The target is a CoA-binding protein from a Chloroflexota bacterium.

Target sequence: MAKVNFNFLNEYRSIAVVGVSNKLDRPSNEVARYLINKGFTVFMVNPLEKNVLGQTCYPKVQDLPQSVDIVDIFRRKEHALEVVEDAIESNAKVIWMQLGVVNEVAAKKATDLGLTVVMDKCIKIEHQNLIDQNNK

Starting minibinder sequence: QKFDFSGYSEEVKEVVKERLEKRLEKIEKGEEVVGNYFELLRKYEGKLSKEDIYDIMRVFFSIDYYFDPSEEGIRLRLKELEE

Structure prediction before any mutation:
Amino acid sequence: MAKVNFNFLNEYRSIAVVGVSNKLDRPSNEVARYLINKGFTVFMVNPLEKNVLGQTCYPKVQDLPQSVDIVDIFRRKEHALEVVEDAIESNAKVIWMQLGVVNEVAAKKATDLGLTVVMDKCIKIEHQNLIDQNNK
Amino acid sequence: QKFDFSGYSEEVKEVVKERLEKRLEKIEKGEEVVGNYFELLRKYEGKLSKEDIYDIMRVFFSIDYYFDPSEEGIRLRLKELEE
Repeated sequence: MAKVNFNFLNEYRSIAVVGVSNKLDRPSNEVARYLINKGFTVFMVNPLEKNVLGQTCYPKVQDLPQSVDIVDIFRRKEHALEVVEDAIESNAKVIWMQLGVVNEVAAKKATDLGLTVVMDKCIKIEHQNLIDQNNK
Repeated sequence: QKFDFSGYSEEVKEVVKERLEKRLEKIEKGEEVVGNYFELLRKYEGKLSKEDIYDIMRVFFSIDYYFDPSEEGIRLRLKELEE
């Protein structure tokens, strides 16, 4: 397992949740709720939604009213490269591909351009682990 | 379109089946379903491997990536699990 340091979650504060659902029973909604509760500035991106958790939902990362530090991807792997390209154009620093999202081509493109890449991990789980480590 | 369960352990499939059945029951009763996938880490700690628990979560994350979250979609996933 590659050792990726998650301390950037203490430094970076803005996150775009790409592919987020407005349905309470969906993992993307649960993760978005968690991130908001923990004080991150969270933006919702999904061309199929107009509103998620009381916030405007934008079609693409480049449509957001500001750049974000982290692009958090809840999209099928076949779409990850497209989202990575959007994130690069929007000057993101971290590409986070959620559980079950594995795209080596997208990961290599981001890494080659100097972005941090996390793949097939849940940002909520890793953030909770980081908090637990800091509280000991 | 079918979800491919063939790469998952029988323990993983059984837990996925149970959770889908409970979700379907709530939908049929008109009850709101609120996701709490992260309780799986506590519920199965010491009972399943961490990889199996993560696989259960991967299944539910992946279902949302590929499939309509409707009652019909849940019934299709349950049928596929029985095959």

All structures and outcomes here are computed, so each verdict rests on a predicted interface rather than an assay.

The first design changes the binder's leucine 41 to glutamate, in helix 2, where the leucine rests against the target's Ile125. Predicted affinity is about the same, and the starting design remains the incumbent, the best so far and the base for the next mutation. Glutamate finds no lasting partner, which suggests that this hydrophobic contact contributes little.

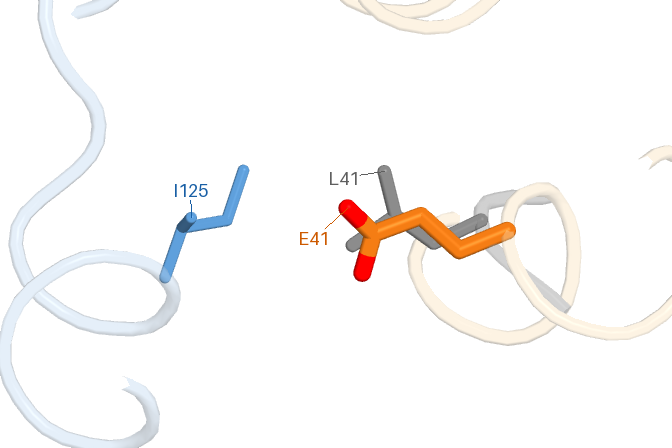
Leucine 41 to glutamate, with the old side chain in gray, the new one in orange and the target's Ile125 in blue. Here and below, any dashes link polar atoms that lie close in one sampled model; the text counts only contacts that most of the models share.

In helix 3, the binder's Arg58 lies against the target's Leu99 and forms a salt bridge with its Asp120. Mutating arginine 58 to aspartate ranks far worse. The binder can no longer be placed with confidence, plausibly because an attraction to Asp120 has become a repulsion.

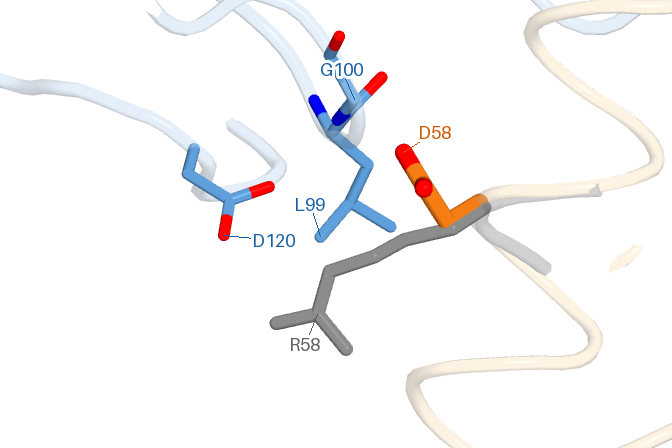
Arginine 58 to aspartate, with the target's Leu99, Gly100 and Asp120.

Arginine 58 to glutamine puts a neutral, polar side chain by the same two target residues. Predicted affinity is far lower, and the binding geometry is again uncertain. Since glutamine carries no charge to repel, the likely problem in both designs is the loss of arginine's positive charge and reach.

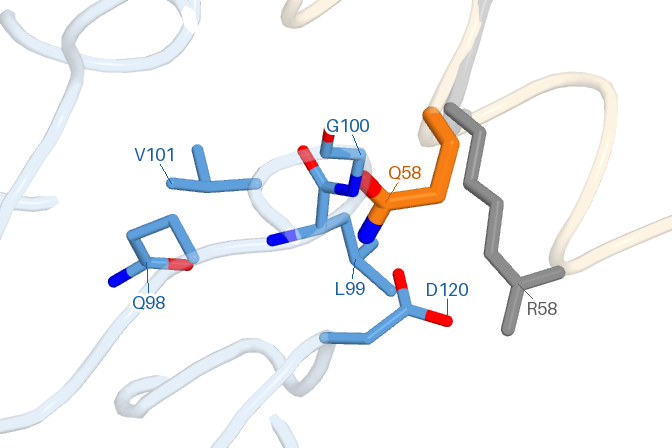
Arginine 58 to glutamine, with target residues including Gln98, Leu99 and Asp120.

Also in helix 3, the binder's Phe61 nestles among the target's Pro27, Phe74, Gln98, Leu99 and Cys122. Changing phenylalanine 61 to glycine is predicted to weaken binding greatly, and no reliable arrangement emerges. Removing the ring probably leaves a largely hydrophobic pocket empty, and glycine may loosen the helix too.

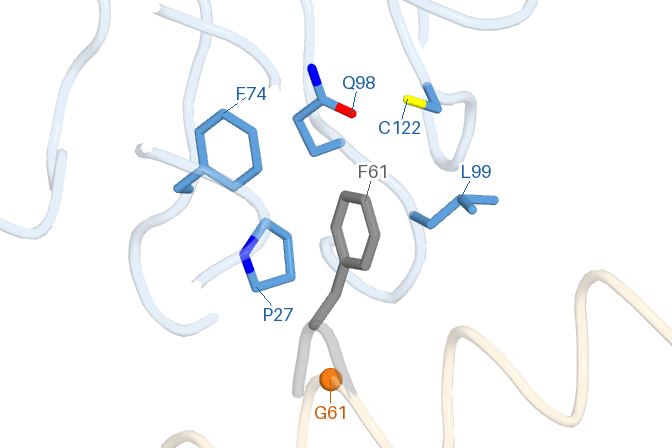
Phenylalanine 61 to glycine, among the target's Pro27, Phe74, Gln98, Leu99 and Cys122.

The binder's Tyr37, in helix 2, touches the target's Arg26 and Pro27, hydrogen bonds to the backbone of Asp25, and uses its own backbone to bond with Glu30. With tyrosine 37 to lysine, the modelled interface deteriorates sharply. The placement is too uncertain to read contacts from, but lysine gives up the ring and may bring an unwelcome positive charge near the target's Arg26.

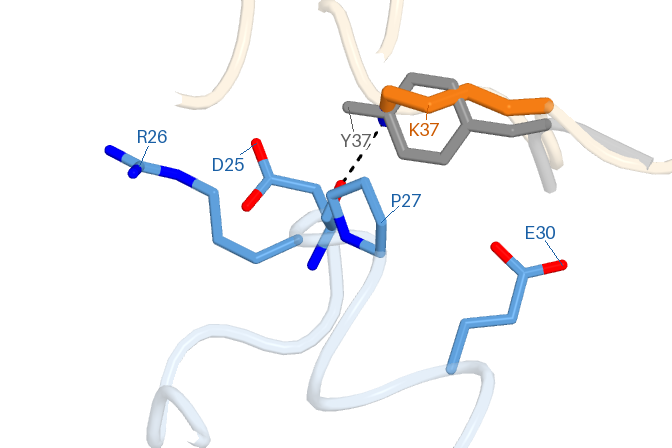
Tyrosine 37 to lysine, with the target's Asp25, Arg26, Pro27 and Glu30.

Glutamate 32 to isoleucine alters a binder loop residue that leans on the target's Leu24. This design ranks better and becomes the incumbent. Isoleucine only grazes Leu24, so the contacts do not explain the gain, although an uncharged side chain might be a more suitable neighbor for a leucine.

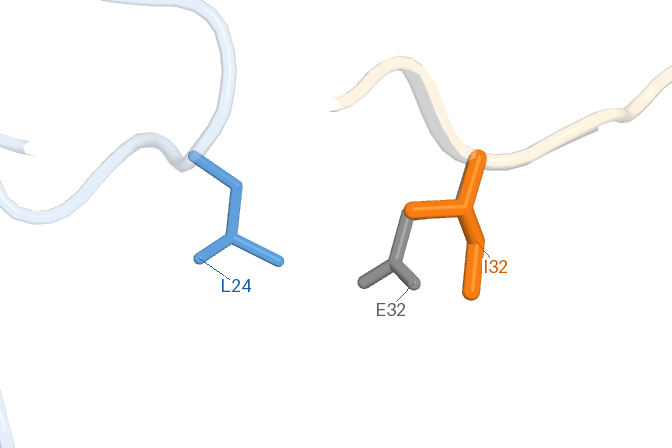
Glutamate 32 to isoleucine, beside the target's Leu24.

Lysine 22 to glutamate reverses a charge in the binder's helix 1, at a position with no persistent target contact. Predicted affinity is lower. Glutamate makes no such contact either, leaving the cause unclear; longer-range electrostatics or an effect on the binder's fold are possibilities.

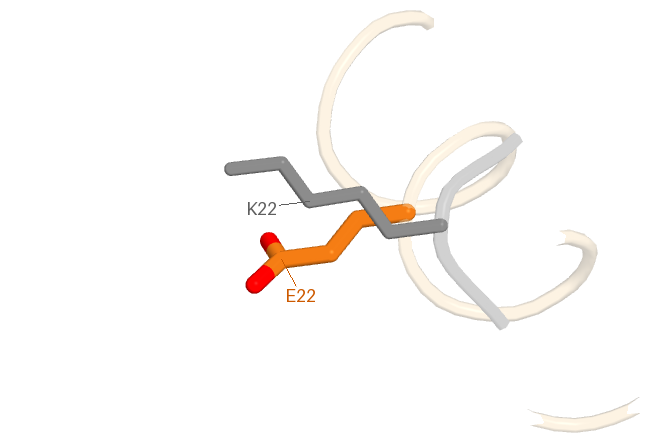
Lysine 22 to glutamate, with no target residue near enough to draw.

Phenylalanine 61 to isoleucine swaps the binder's ring for a branched hydrophobic side chain in the pocket around the target's Pro27, Phe74 and Leu99. The design ranks far worse, with no dependable docking geometry. Hydrophobicity alone seems insufficient here, and the pocket probably needs the ring's size and flat shape.

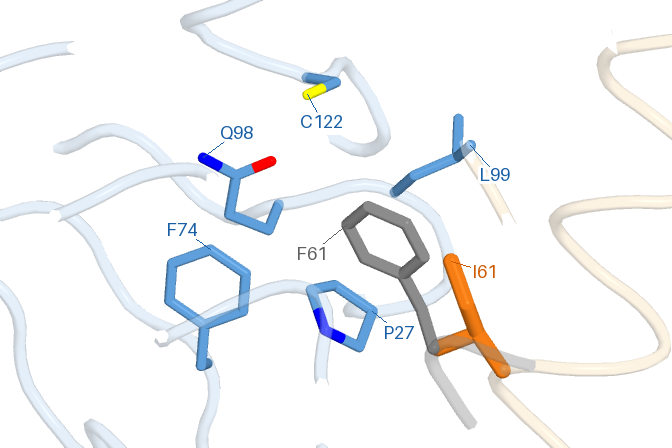
Phenylalanine 61 to isoleucine, with target residues including Pro27, Phe74 and Leu99.

In the loop after helix 3, the binder's Phe67 just brushes the target's Arg26. Mutating phenylalanine 67 to lysine is predicted to strengthen binding, and it joins Ile32 in the incumbent. Lysine hydrogen bonds to the backbone of the target's Gly19 and lies against both Gly19 and Leu48, while the binder's Asp64 gains a bond to the target's Ser28 backbone. The benefit likely comes from trading an underused ring for these more specific interactions.

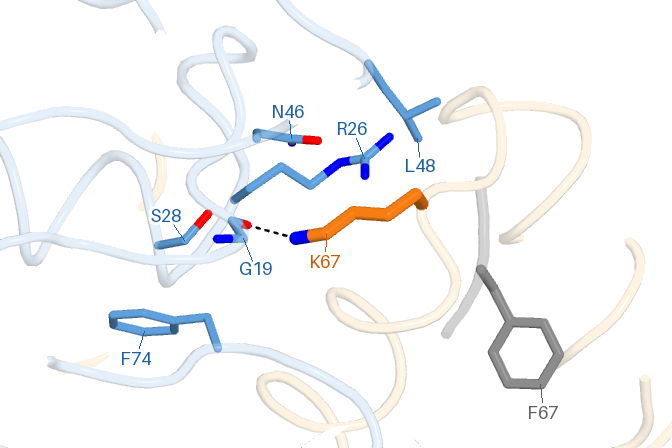
Phenylalanine 67 to lysine, with target residues including Gly19, Arg26, Ser28 and Leu48.

Tyrosine 37 to phenylalanine removes the binder hydroxyl that bonds to the target's Asp25, keeping the ring that now touches Pro27 and Glu30. The ranking hardly moves, so the incumbent keeps tyrosine. The new ring settles against the target's Glu30, Val31, Cys122, Lys124 and Ile125, and the backbone bond to Glu30 survives. Elsewhere in the binder, Asn36 adds a backbone bond to Glu30 and Leu41 loses touch with Ile125. This repacking may offset the missing hydroxyl.

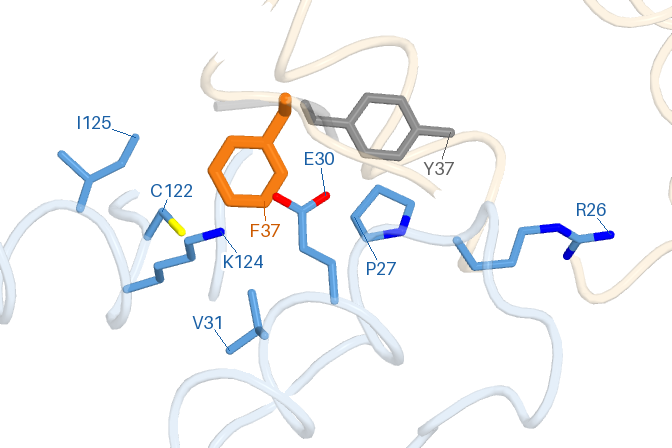
Tyrosine 37 to phenylalanine, with target residues including Pro27, Glu30, Val31 and Ile125.

Phenylalanine 61 to histidine puts a smaller, more polar ring into the target's pocket, where the incumbent also reaches Val31. The modelled interface deteriorates. Histidine holds on to the target's Pro27, Phe74 and Leu99 but misses Val31, Gln98 and Cys122, and the binder's Leu41 parts from Ile125. The penalty is milder than with glycine or isoleucine, consistent with a pocket that prefers a flat ring, ideally a nonpolar one.

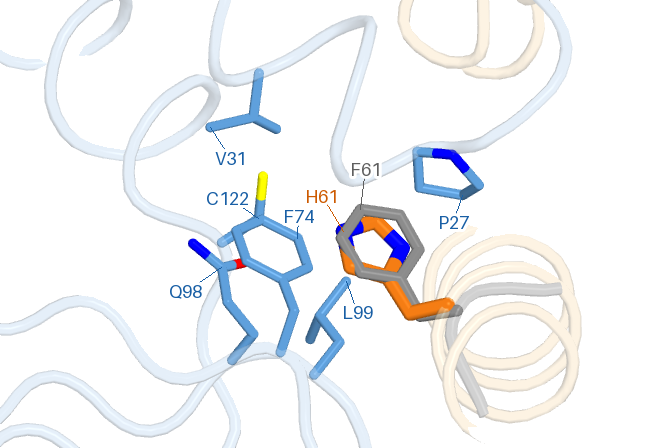
Phenylalanine 61 to histidine, among the target's Pro27, Val31, Phe74, Gln98, Leu99 and Cys122.

The binder's Tyr65, in helix 3, contacts the target's Phe74, Arg75, Arg76 and Val101 and hydrogen bonds to the Leu99 backbone. For tyrosine 65 to tryptophan, predicted affinity is lower. Tryptophan picks up the target's Gly100 but loses Phe74 and the Leu99 bond. The binder's Lys67 and Ser70 also lose their bonds to the target's Gly19 and Arg26, respectively, so the bulkier ring may disturb the neighboring fit.

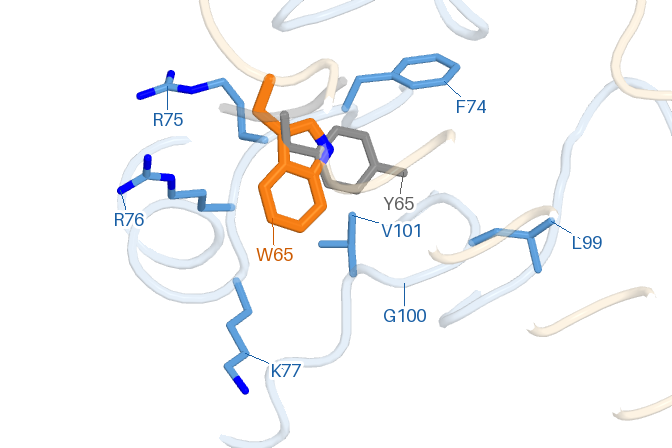
Tyrosine 65 to tryptophan, with target residues including Phe74, Arg76, Leu99 and Gly100.

Lysine 67 to methionine keeps a long side chain where the binder meets the target's Gly19 and Leu48, but removes the charged amine. It ranks worse. Methionine makes no stable contact with the target, suggesting that lysine's hydrogen-bonding tip is what holds this side chain in place.

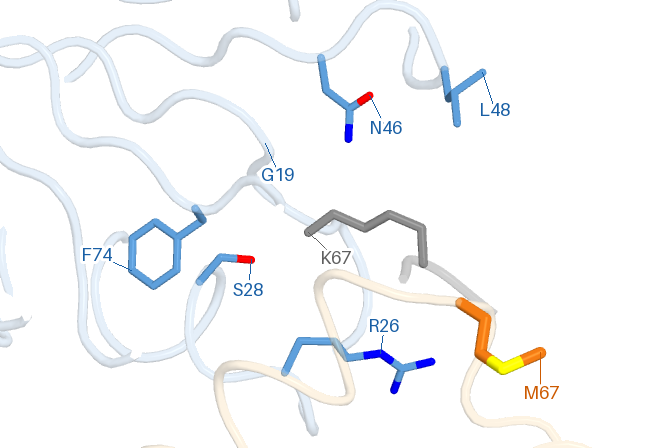
Lysine 67 to methionine, with target residues including Gly19, Asn46 and Leu48.

At the end of helix 3, the binder's Tyr66 sits against the target's Arg76. Changing tyrosine 66 to phenylalanine leaves predicted affinity essentially unchanged, and the incumbent stands. The ring still meets Arg76, so the hydroxyl appears dispensable.

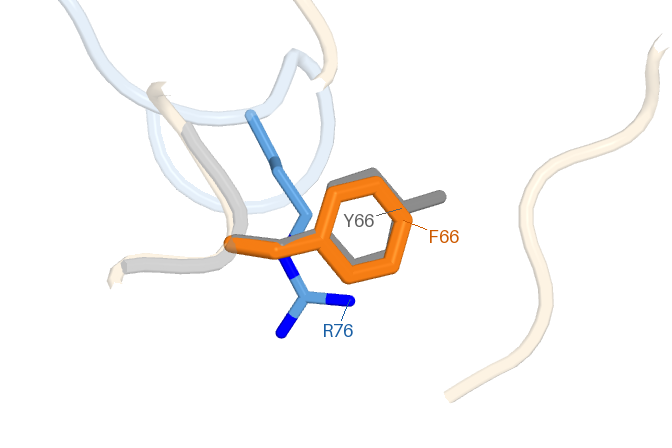
Tyrosine 66 to phenylalanine, beside the target's Arg76.

The binder's Asp64, in helix 3, forms a salt bridge with the target's Arg26, touches Pro27 and hydrogen bonds to both the backbone and side chain of Ser28. Aspartate 64 to leucine is predicted to weaken binding severely. Leucine only skims Arg26, and the binder shifts: its Tyr65 finds new partners, while its Val33 and Tyr37 lose hydrogen bonds to the target. The carboxylate probably helps position the whole interface, a job that a nonpolar group of similar shape cannot do.

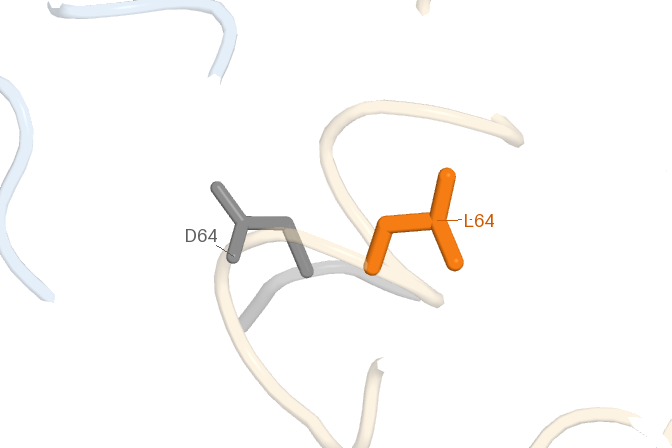
Aspartate 64 to leucine, shown without any target residues.

Proline 69 to arginine changes a binder loop residue in glancing contact with the target's Arg26. The design ranks far worse. The new arginine presses against Arg26, bringing two positive charges together, and the binder loses the bonds from its Lys67 to Gly19 and from its Asp68 backbone to Arg26. Repulsion is a likely cause, perhaps compounded by the loss of proline's rigidity.

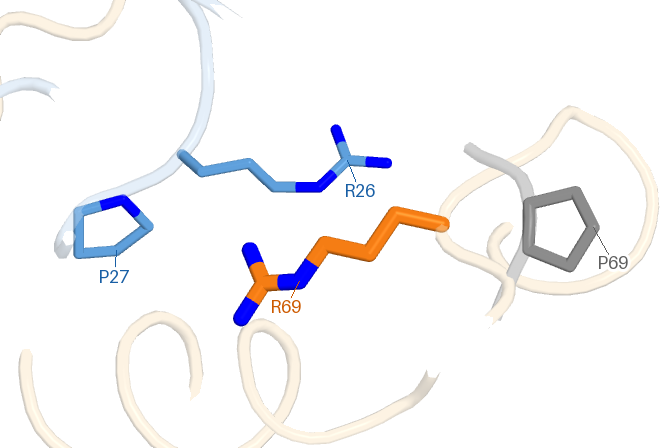
Proline 69 to arginine, with the target's Arg26 and Pro27.

Leucine 41 to isoleucine moves the branch point of a binder side chain that touches the target's Ile125. The modelled interface is about as good as before, and leucine stays. Isoleucine keeps the contact; together with the glutamate result, this points to a tolerant position.

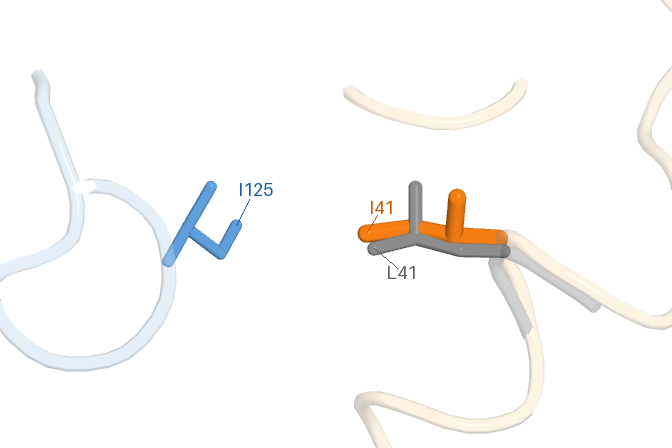
Leucine 41 to isoleucine, beside the target's Ile125.

The best design overall carries two mutations, glutamate 32 to isoleucine and phenylalanine 67 to lysine. It ranks far better than the start, and its interface is predicted with confidence.

Final minibinder sequence: QKFDFSGYSEEVKEVVKERLEKRLEKIEKGEIVVGNYFELLRKYEGKLSKEDIYDIMRVFFSIDYYKDPSEEGIRLRLKELEE

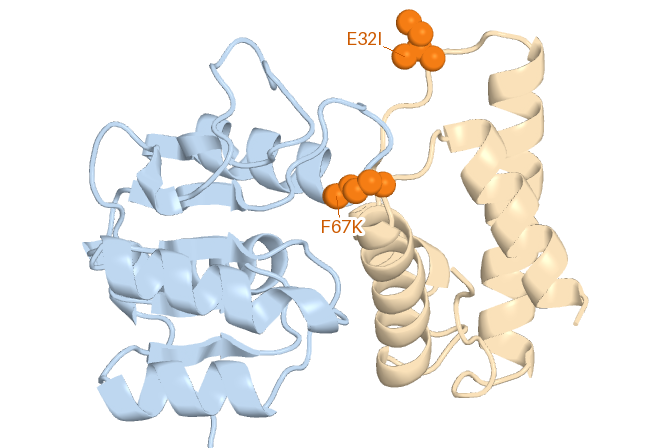
The final complex, with the target in pale blue, the binder in pale orange and the binder's Ile32 and Lys67 as orange spheres.

Against this target, the predictions favor a binder whose helix 3 combines well-fitted rings with complementary charges. That means phenylalanine at 61 for the pocket around the target's Pro27, Phe74 and Leu99, and tyrosine at 65 to reach the Leu99 backbone. It also means arginine at 58 facing the target's Asp120, and aspartate at 64 facing its Arg26 and Ser28.

Beyond that helix, they favor an aromatic ring at binder position 37 and a lysine at 67 that can bond to the target's Gly19. Isoleucine at 32 and lysine at 22 are each preferred to glutamate, for reasons the contacts leave open, while position 41 and the hydroxyls at 37 and 66 allow some freedom. The changes to avoid, as modelled, are breaking either salt bridge, shrinking or removing the ring at 61, enlarging the ring at 65, and placing a positive side chain at 37 or 69, close to the target's Arg26.